# Fitting a minibinder to an archaeal AAA+ protein

A tyrosine on a strand of the target offers a binder two things: an aromatic ring to lean on and a backbone available for hydrogen bonds. It belongs to an AAA+ ATPase domain-containing protein from a Nitrososphaerales archaeon, paired here with a 65-residue minibinder.

Target sequence, possibly a single domain of the protein: MPRLQIKDLFGKRVVITGEVGTGKTRLLSKLIDEAALAYDSKVAVLDLAPEVQINPNTTVGASVKTYCKHLNQVNYLRPKVIYAPRVQGRNKEEVLNLASKNASTIEPLLVSLTSTPPDILFIDDLTIYLQAGKIDLLTTLISKVRTFIATAYKGKVLLDDKGSGLSELEDNMLKYLLNDSKLNILEVPL

Starting binder: MKKYADMSPEEQRQVRIRRLAESIDFSLKYVPGVKTPEEAKAEIDKDYLASFTPEEQEEALALLR

Co-folded model of the target and the binder:
């Protein structure tokens, strides 16, 4: 695991990329806890990781909630429902529809954060919005936040999109974001 | 600014209350159909909300009334 420390990331914009299981969420969670303990600053966490329902009473997701010990010291924002479109969509139309639903659900939170920007913004997992979201809303938000740290999927294991084209759209939007010369985002591949 | 770890237990409690109030306020202002702080609280992630005591939750609501 890279030796990133929150104190070295102030004023920077970072996207941690990698395959499933490379520890992106664990690394982000370490940085969140460091920020929470170090500051009476406005720290916000936007948790977009899909939760998979195992049974009617139990929902399980890989999320910062699993690793973070200090979330009640930050402004934690999570939509009630976030789909995993490539997993949950039965065909290409459903994959695209679920991605669009995620984007619509997430958009008000981005608008809210843009109106009252935190000092430090964490997003896990940026890729869920990139699938069908409005890139200009995201880049505007990032431009207003002094410290930005996010995770994004970059890999080959989760590429089956049932012929929808979602995986290519997602990858293209991530590349577009990482290459934005005004945001100057540092990619940290895991 | 004082580090959270250096705060008294009461100062730490006030930080937690403010952060929860911020989360509720986001829902109140931006989730369609939500009109009261109590309704906005119902939109908050269950596990996050459970990490606050009932007293902290009520104090966060009071900040928004």
């Amino acid at each position: 695991m890279p030796r990133l420390q929150i104190k070295d990331l102030f004023g920077k914009r970072v996207v941690i990329t990698g395959e499933v299981g490379t520890g992106k969420t664990r690394l982000l969670s370490k940085l969140i806890d460091e920020a929470a303990l170090a500051y009476d600053s406005k720290v916000a966490v936007l948790d977009l990781a899909p939760e998979v329902q195992i049974n009617p009473n139990t929902t399980v997701g890989a999320s910062v909630k699993t690793y973070c010990k200090h979330l009640n010291q930050v402004n934690y924002l999570r939509p009630k429902v976030i789909y995993a479109p490539r997993v949950q969509g039965r065909n290409k139309e459903e994959v695209l529809n679920l991605a669009s639903k995620n984007a619509s659900t997430i958009e008000p939170l981005l608008v809210s954060l843009t109106s009252t920007p935190p000092d430090i913004l964490f997003i896990d997992d940026l890729t869920i919005y990139l699938q069908a979201g409005k890139i200009d809303l995201l880049t505007t938000l990032i431009s207003k936040v002094r410290t930005f740290i996010a995770t994004a999927y970059k890999g080959k294991v989760l590429l089956d999109d049932k012929g929808s084209g979602l995986s290519e759209l997602e990858d293209n939007m991530l590349k577009y974001l990482l290459n934005d010369s005004k945001l100057n985002i540092l990619e940290v591949p895991l | 600014m004082k580090k959270y770890a250096d705060m008294s237990p009461e100062e730490q409690r006030q930080v937690r209350i403010r952060r929860l109030a911020e989360s509720i306020d986001f829902s109140l202002k931006y989730v369609p159909g939500v009109k009261t702080p109590e309704e906005a609280k119902a939109e908050i992630d269950k596990d996050y909300l459970a990490s606050f005591t009932p007293e902290e939750q009520e104090e966060a609501l009071a900040l928004l009334r």

All structures and outcomes here are computed rather than measured, with each effect drawn from a comparison of predicted interfaces.

The tyrosine is the target's Y76, and the binder's S23, D45 and Y48 all meet it. The binder's first helix runs from the target's S41 and N72 across to S112, while its N-terminal loop lies beside the target's A38 and D40. Each variant makes one edit to the incumbent, the best design so far.

## The first helix and the loop before it

What happens with R19→I, in the binder's first helix? Computed binding goes down sharply. The arginine hydrogen-bonds to the backbone of the target's S41 and lies against Q73 and V74. With isoleucine, the binder cannot be placed reliably, perhaps because a short, branched hydrocarbon lacks both the reach and the polar tip. R19 stays.

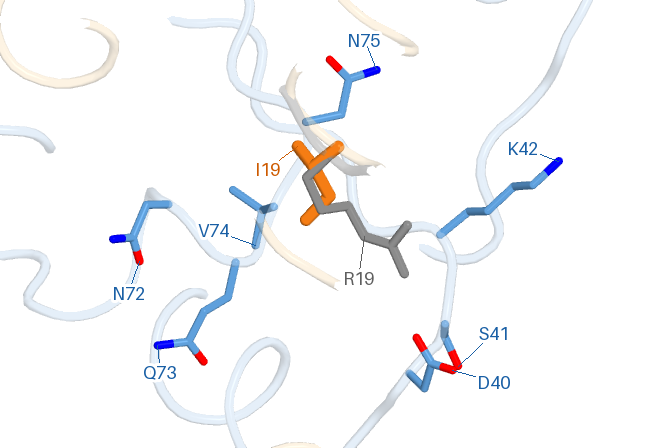
R19→I laid onto the incumbent's pose near target S41, Q73 and V74, with the old side chain gray, the new one orange and target residues blue. The close-ups each come from a single predicted structure, whose polar contacts are dashed; the text follows the consensus of the predictions, so the two can differ.

What about S27→M, two turns further along? This edit is predicted to strengthen binding greatly, and it makes a new incumbent. The serine has no lasting contact, and methionine only grazes the target's R78, too little to explain the gain. Elsewhere, the binder's R19 backbone and E22 gain hydrogen bonds to the target's N75, and its M1 meets the target's Y39, so the whole binder may sit a little differently.

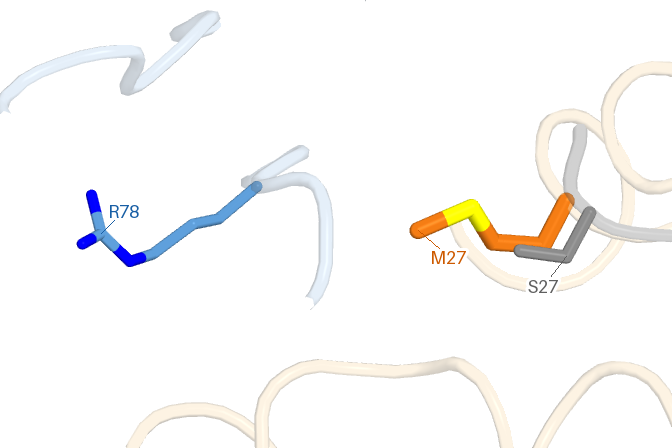
S27→M beside the target's R78.

Does reversing a charge in the N-terminal loop, with K3→E, matter? It is predicted to weaken binding. Lysine rests on the target's A38, whereas glutamate only brushes L37 and Y39. Far away, the binder's Y30 also loses a hydrogen bond to the backbone of the target's T105, so the cost may not be purely local. The lysine is kept.

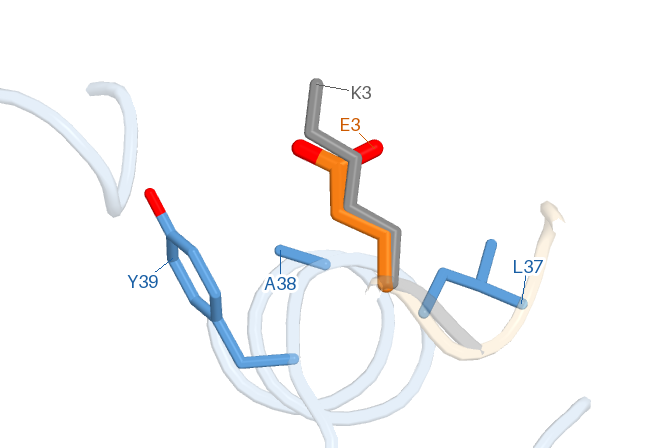
K3→E with the target's L37, A38 and Y39.

How does the first helix take F26→H? Computed binding goes up, and the edit is carried forward. Phenylalanine spreads over the target's N75, L77, S112, L113 and T116. Histidine covers less, but keeps both leucines and adds a hydrogen bond to S112, while the binder's R19 picks up the target's K42. A ring with polar nitrogens plausibly suits a patch that mixes leucines with a hydroxyl.

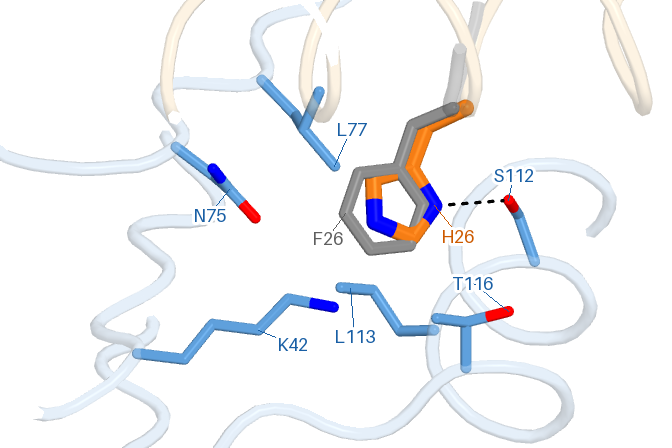
F26→H among the target's L77, S112 and L113.

What does the neighbouring edit M27→Q do? Computed binding holds level, and methionine stays. In this incumbent it lies against the target's L77, while glutamine only skims L77 and L109. Close hydrophobic contact therefore seems dispensable here. The two side chains do share a length that serine lacks.

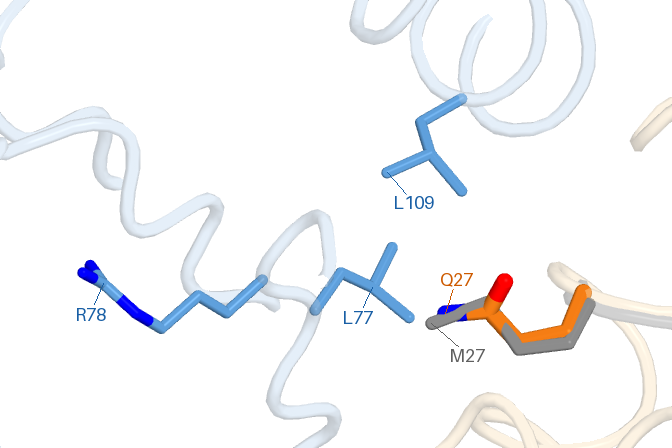
M27→Q near the target's L77, R78 and L109.

Does R18→K, one positive residue for another, register? Predicted binding is about the same, so R18 remains. Arginine forms a salt bridge with the target's D40, and lysine finds no stable partner. Either the bridge is worth little, or new contacts offset its loss, including the binder's M27 and P32 against the target's L109 and P108, respectively.

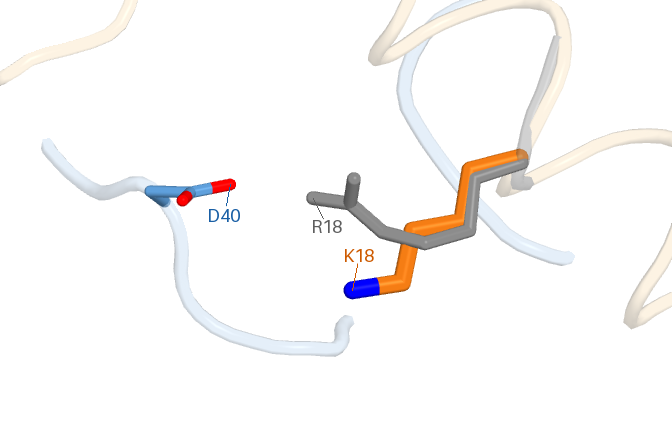
R18→K beside the target's D40.

What follows from A5→S in the N-terminal loop? Computed binding hardly moves, and the edit is dropped. Alanine's faint touch on the target's L37 disappears, as do contacts from the binder's K2, M7 and R18 to the target's D40. The gains elsewhere match those of the previous variant, which suggests they are not specific to either edit.

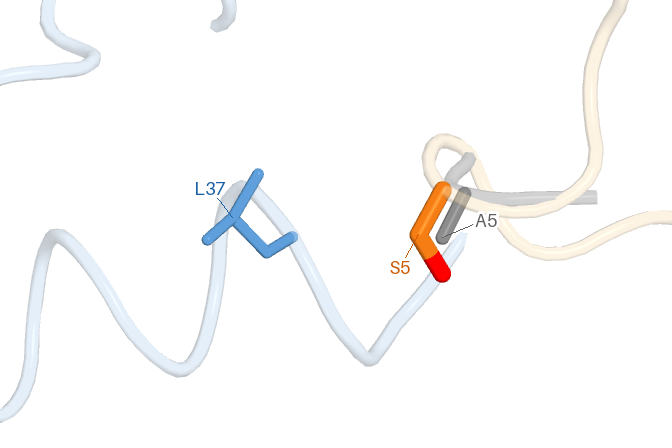
A5→S next to the target's L37.

How does R19→L fare in the first helix? It is predicted to weaken binding severely. By now the arginine forms a salt bridge with the target's D40, hydrogen-bonds to S41 and N75, and lies along K42, Q73 and V74. Leucine, like isoleucine, leaves no trustworthy placement of the binder. Hydrocarbon alone apparently cannot replace a long side chain with a charged end, and R19 is retained.

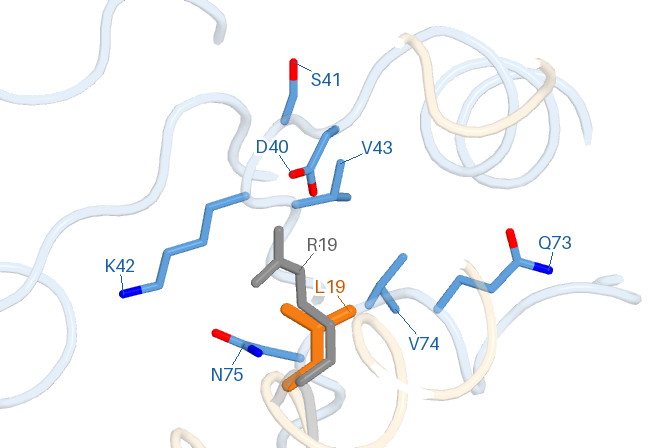
R19→L laid onto the incumbent's pose, with target residues including D40, S41, K42 and N75.

## Around the rim of the site

What comes of F52→L, just past the binder's third helix? Computed binding goes down, so phenylalanine stays. Both side chains rest on the target's N72, though a flat ring may cover its amide better. There are distant changes too: alongside a few gains, the binder's K3, R18 and R19 lose contacts with the target's Y39, D40 and S41, respectively.

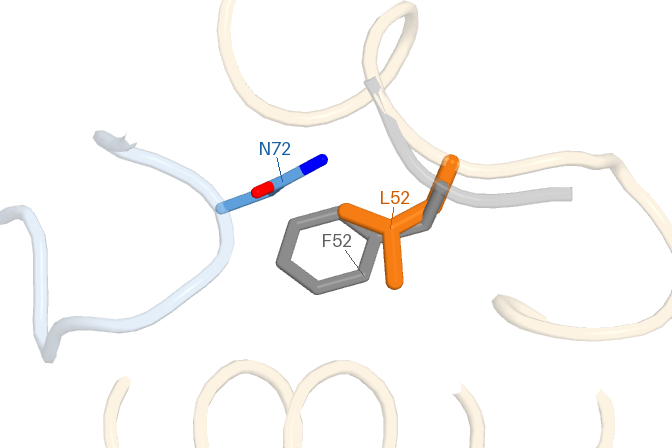
F52→L against the target's N72.

Does removing a charge from the second helix, with E43→Q, change anything? Predicted binding is essentially unchanged, and the incumbent stands. Glutamate's salt bridge with the target's K80 gives way to glancing contact with R78 and K80. Surface salt bridges often add little because water competes for both partners, and that may apply here.

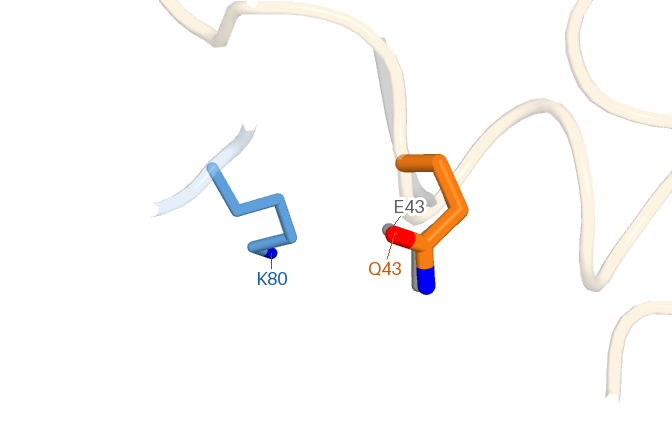
E43→Q beside the target's K80.

What is the effect of Y30→S, at the far end of the first helix? Computed binding goes up, and this variant becomes the incumbent. Tyrosine leans on the target's P108. Serine keeps that contact, adds L109 and hydrogen-bonds to the P108 backbone, probably because its small size lets the helix come closer. The gain comes even though the binder's R19 loses its bond to the target's S41, and M27 leaves the target's L77.

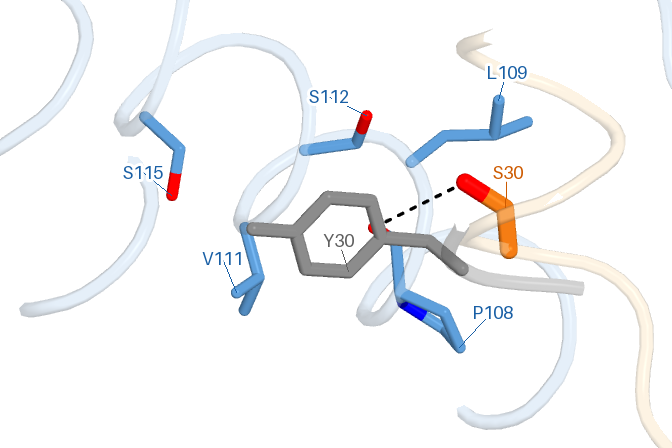
Y30→S with the target's P108, L109 and S112.

## The N-terminal loop and other flanking contacts

How does the N-terminal loop respond to K3→N? Computed binding stays where it is, and lysine is kept. Lysine lies against the target's A38 and Y39, while asparagine makes only light contact with these and L37. Snug contact here seems to count for little in this incumbent.

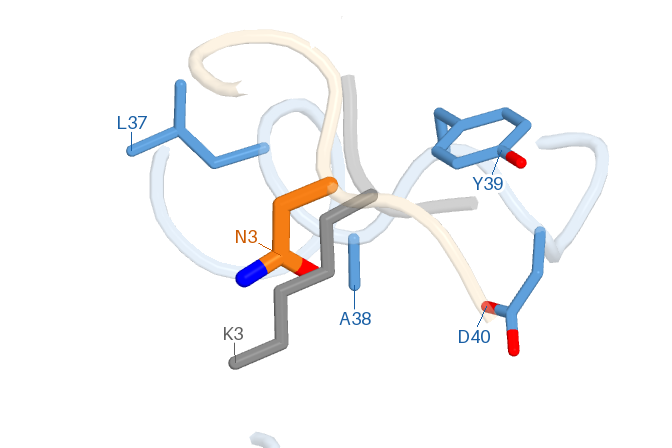
K3→N alongside the target's L37, A38, Y39 and D40.

And K3→E, now made on the current incumbent? This time no real change in binding is predicted, and K3 again remains. Glutamate holds on to the target's A38 and gives up Y39. An edit's effect can depend on its background: the earlier drop came with a lost hydrogen bond from the binder's Y30, since replaced, although that link is unproven.

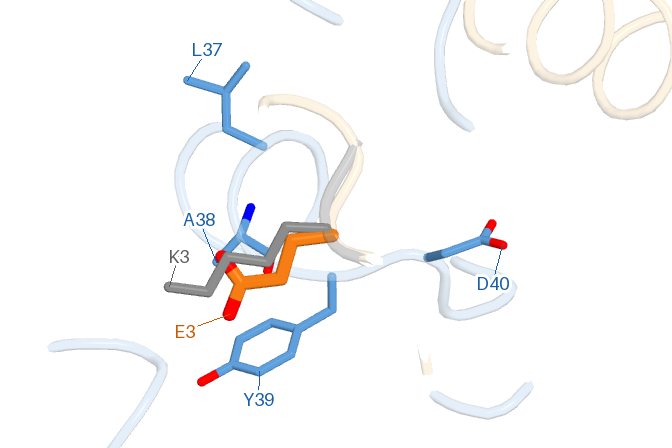
K3→E alongside the target's L37, A38, Y39 and D40.

What does a hydrophobic residue do in the first helix with K29→L? Computed binding is much the same, so the edit is set aside. Lysine only grazes the target's S112 and T116, and leucine only S112. The position appears too peripheral for either to contribute much.

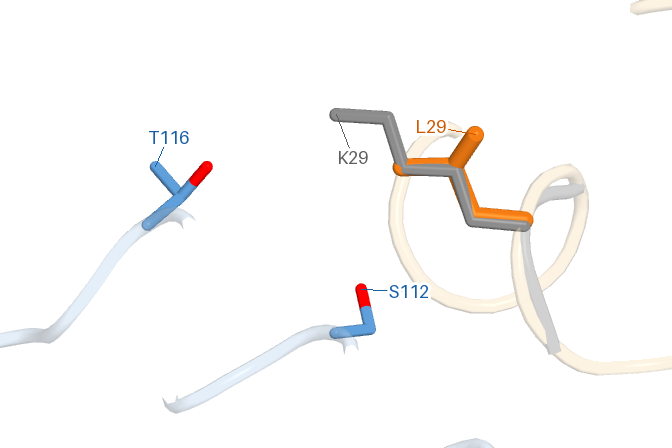
K29→L near the target's S112 and T116.

Does adding a hydroxyl, with F52→Y, make a difference? Predicted binding holds steady, and F52 stays. Tyrosine still rests on the target's N72 and adds a hydrogen bond to its backbone, while the binder's D47 loses some contact with the target's K65. Together with the leucine variant, this points to the aromatic ring as the useful feature.

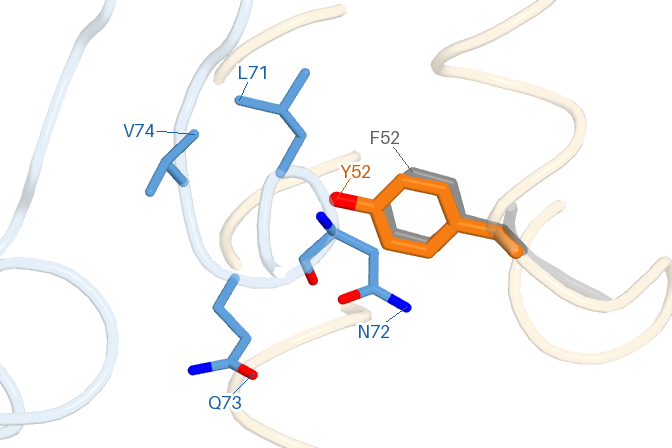
F52→Y with the target's L71, N72, Q73 and V74.

What about giving up a ring in the N-terminal loop, with Y4→Q? Computed binding shows no clear shift, and the incumbent is unchanged. Tyrosine sits on the target's Q73. Glutamine turns to the target's L37 and makes a backbone-to-backbone hydrogen bond with it, while the binder's M1 lets go of the target's D40. These changes may roughly cancel.

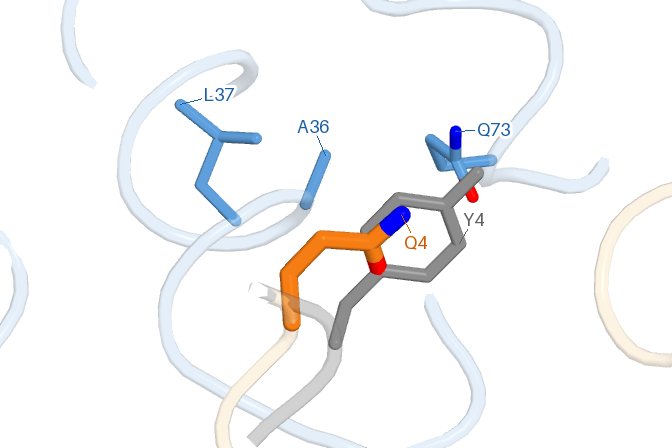
Y4→Q among the target's A36, L37 and Q73.

Is one extra carbon in the first helix, V15→I, felt at the interface? Predicted binding stays level, so valine remains. Valine just reaches the target's D40 and isoleucine just reaches Q73, with neither making substantial contact.

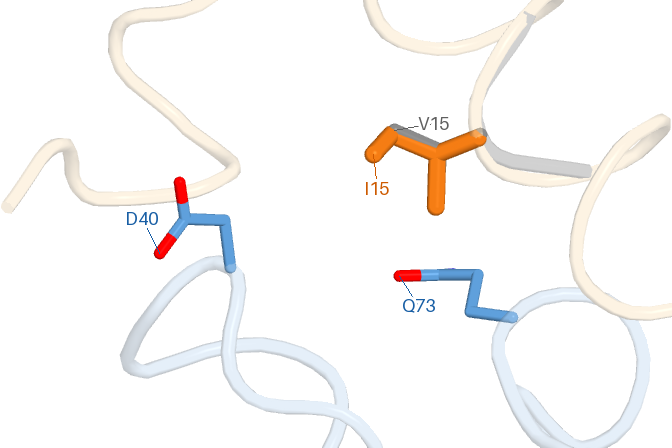
V15→I near the target's D40 and Q73.

Where does Y4→L leave the design? Computed binding is about equal to the incumbent's, and tyrosine is kept. Leucine preserves the contact with the target's Q73. Like glutamine, it gains a backbone hydrogen bond to the target's L37 as the binder's M1 parts from the target's D40. This position does not seem to need a ring.

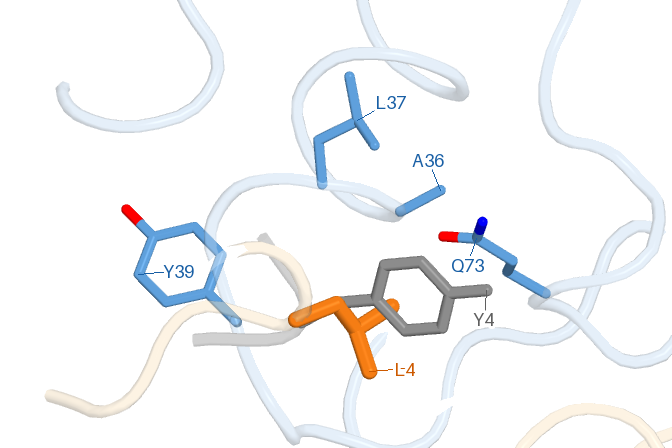
Y4→L among the target's A36, L37, Y39 and Q73.

## The whole interface

The best design overall carries F26→H + S27→M + Y30→S, and its computed binding is far stronger than the starting binder's, with a confidently predicted interface.

Final binder: MKKYADMSPEEQRQVRIRRLAESIDHMLKSVPGVKTPEEAKAEIDKDYLASFTPEEQEEALALLR

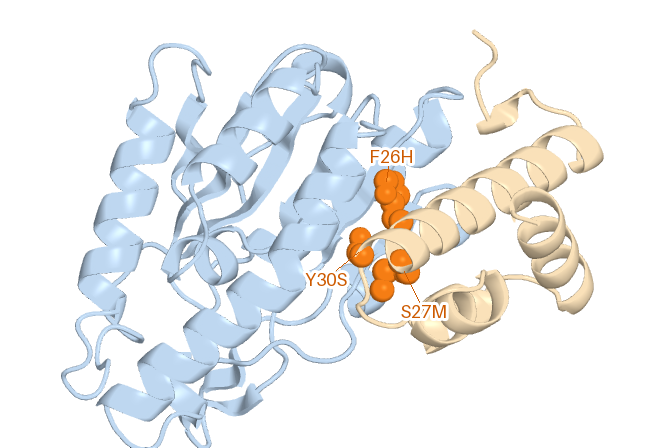
The final complex, with the target pale blue, the binder pale orange and the edited side chains H26, M27 and S30 as orange spheres.

The predictions favor a binder whose first helix carries the interface. Above all, they favor arginine at binder position 19, long enough to lie along the target's Q73 and V74 and charged to pair with D40. Further along, they favor a polar ring at 26 for the target's L77, S112 and L113, a longer side chain such as methionine or glutamine at 27, and a small hydrogen-bond donor at 30 for the target's P108 backbone. Beyond that helix, an aromatic residue at binder position 52 suits the target's N72.

The binder's S23, D45 and Y48 still surround the target's Y76, but no variant tests them. Binder positions 4, 5, 15, 18, 29 and 43 tolerate the edits tried, even where a salt bridge is lost. The predictions argue against leucine or isoleucine at 19 and leucine at 52, and they suggest caution with glutamate at 3, whose cost depends on the rest of the binder.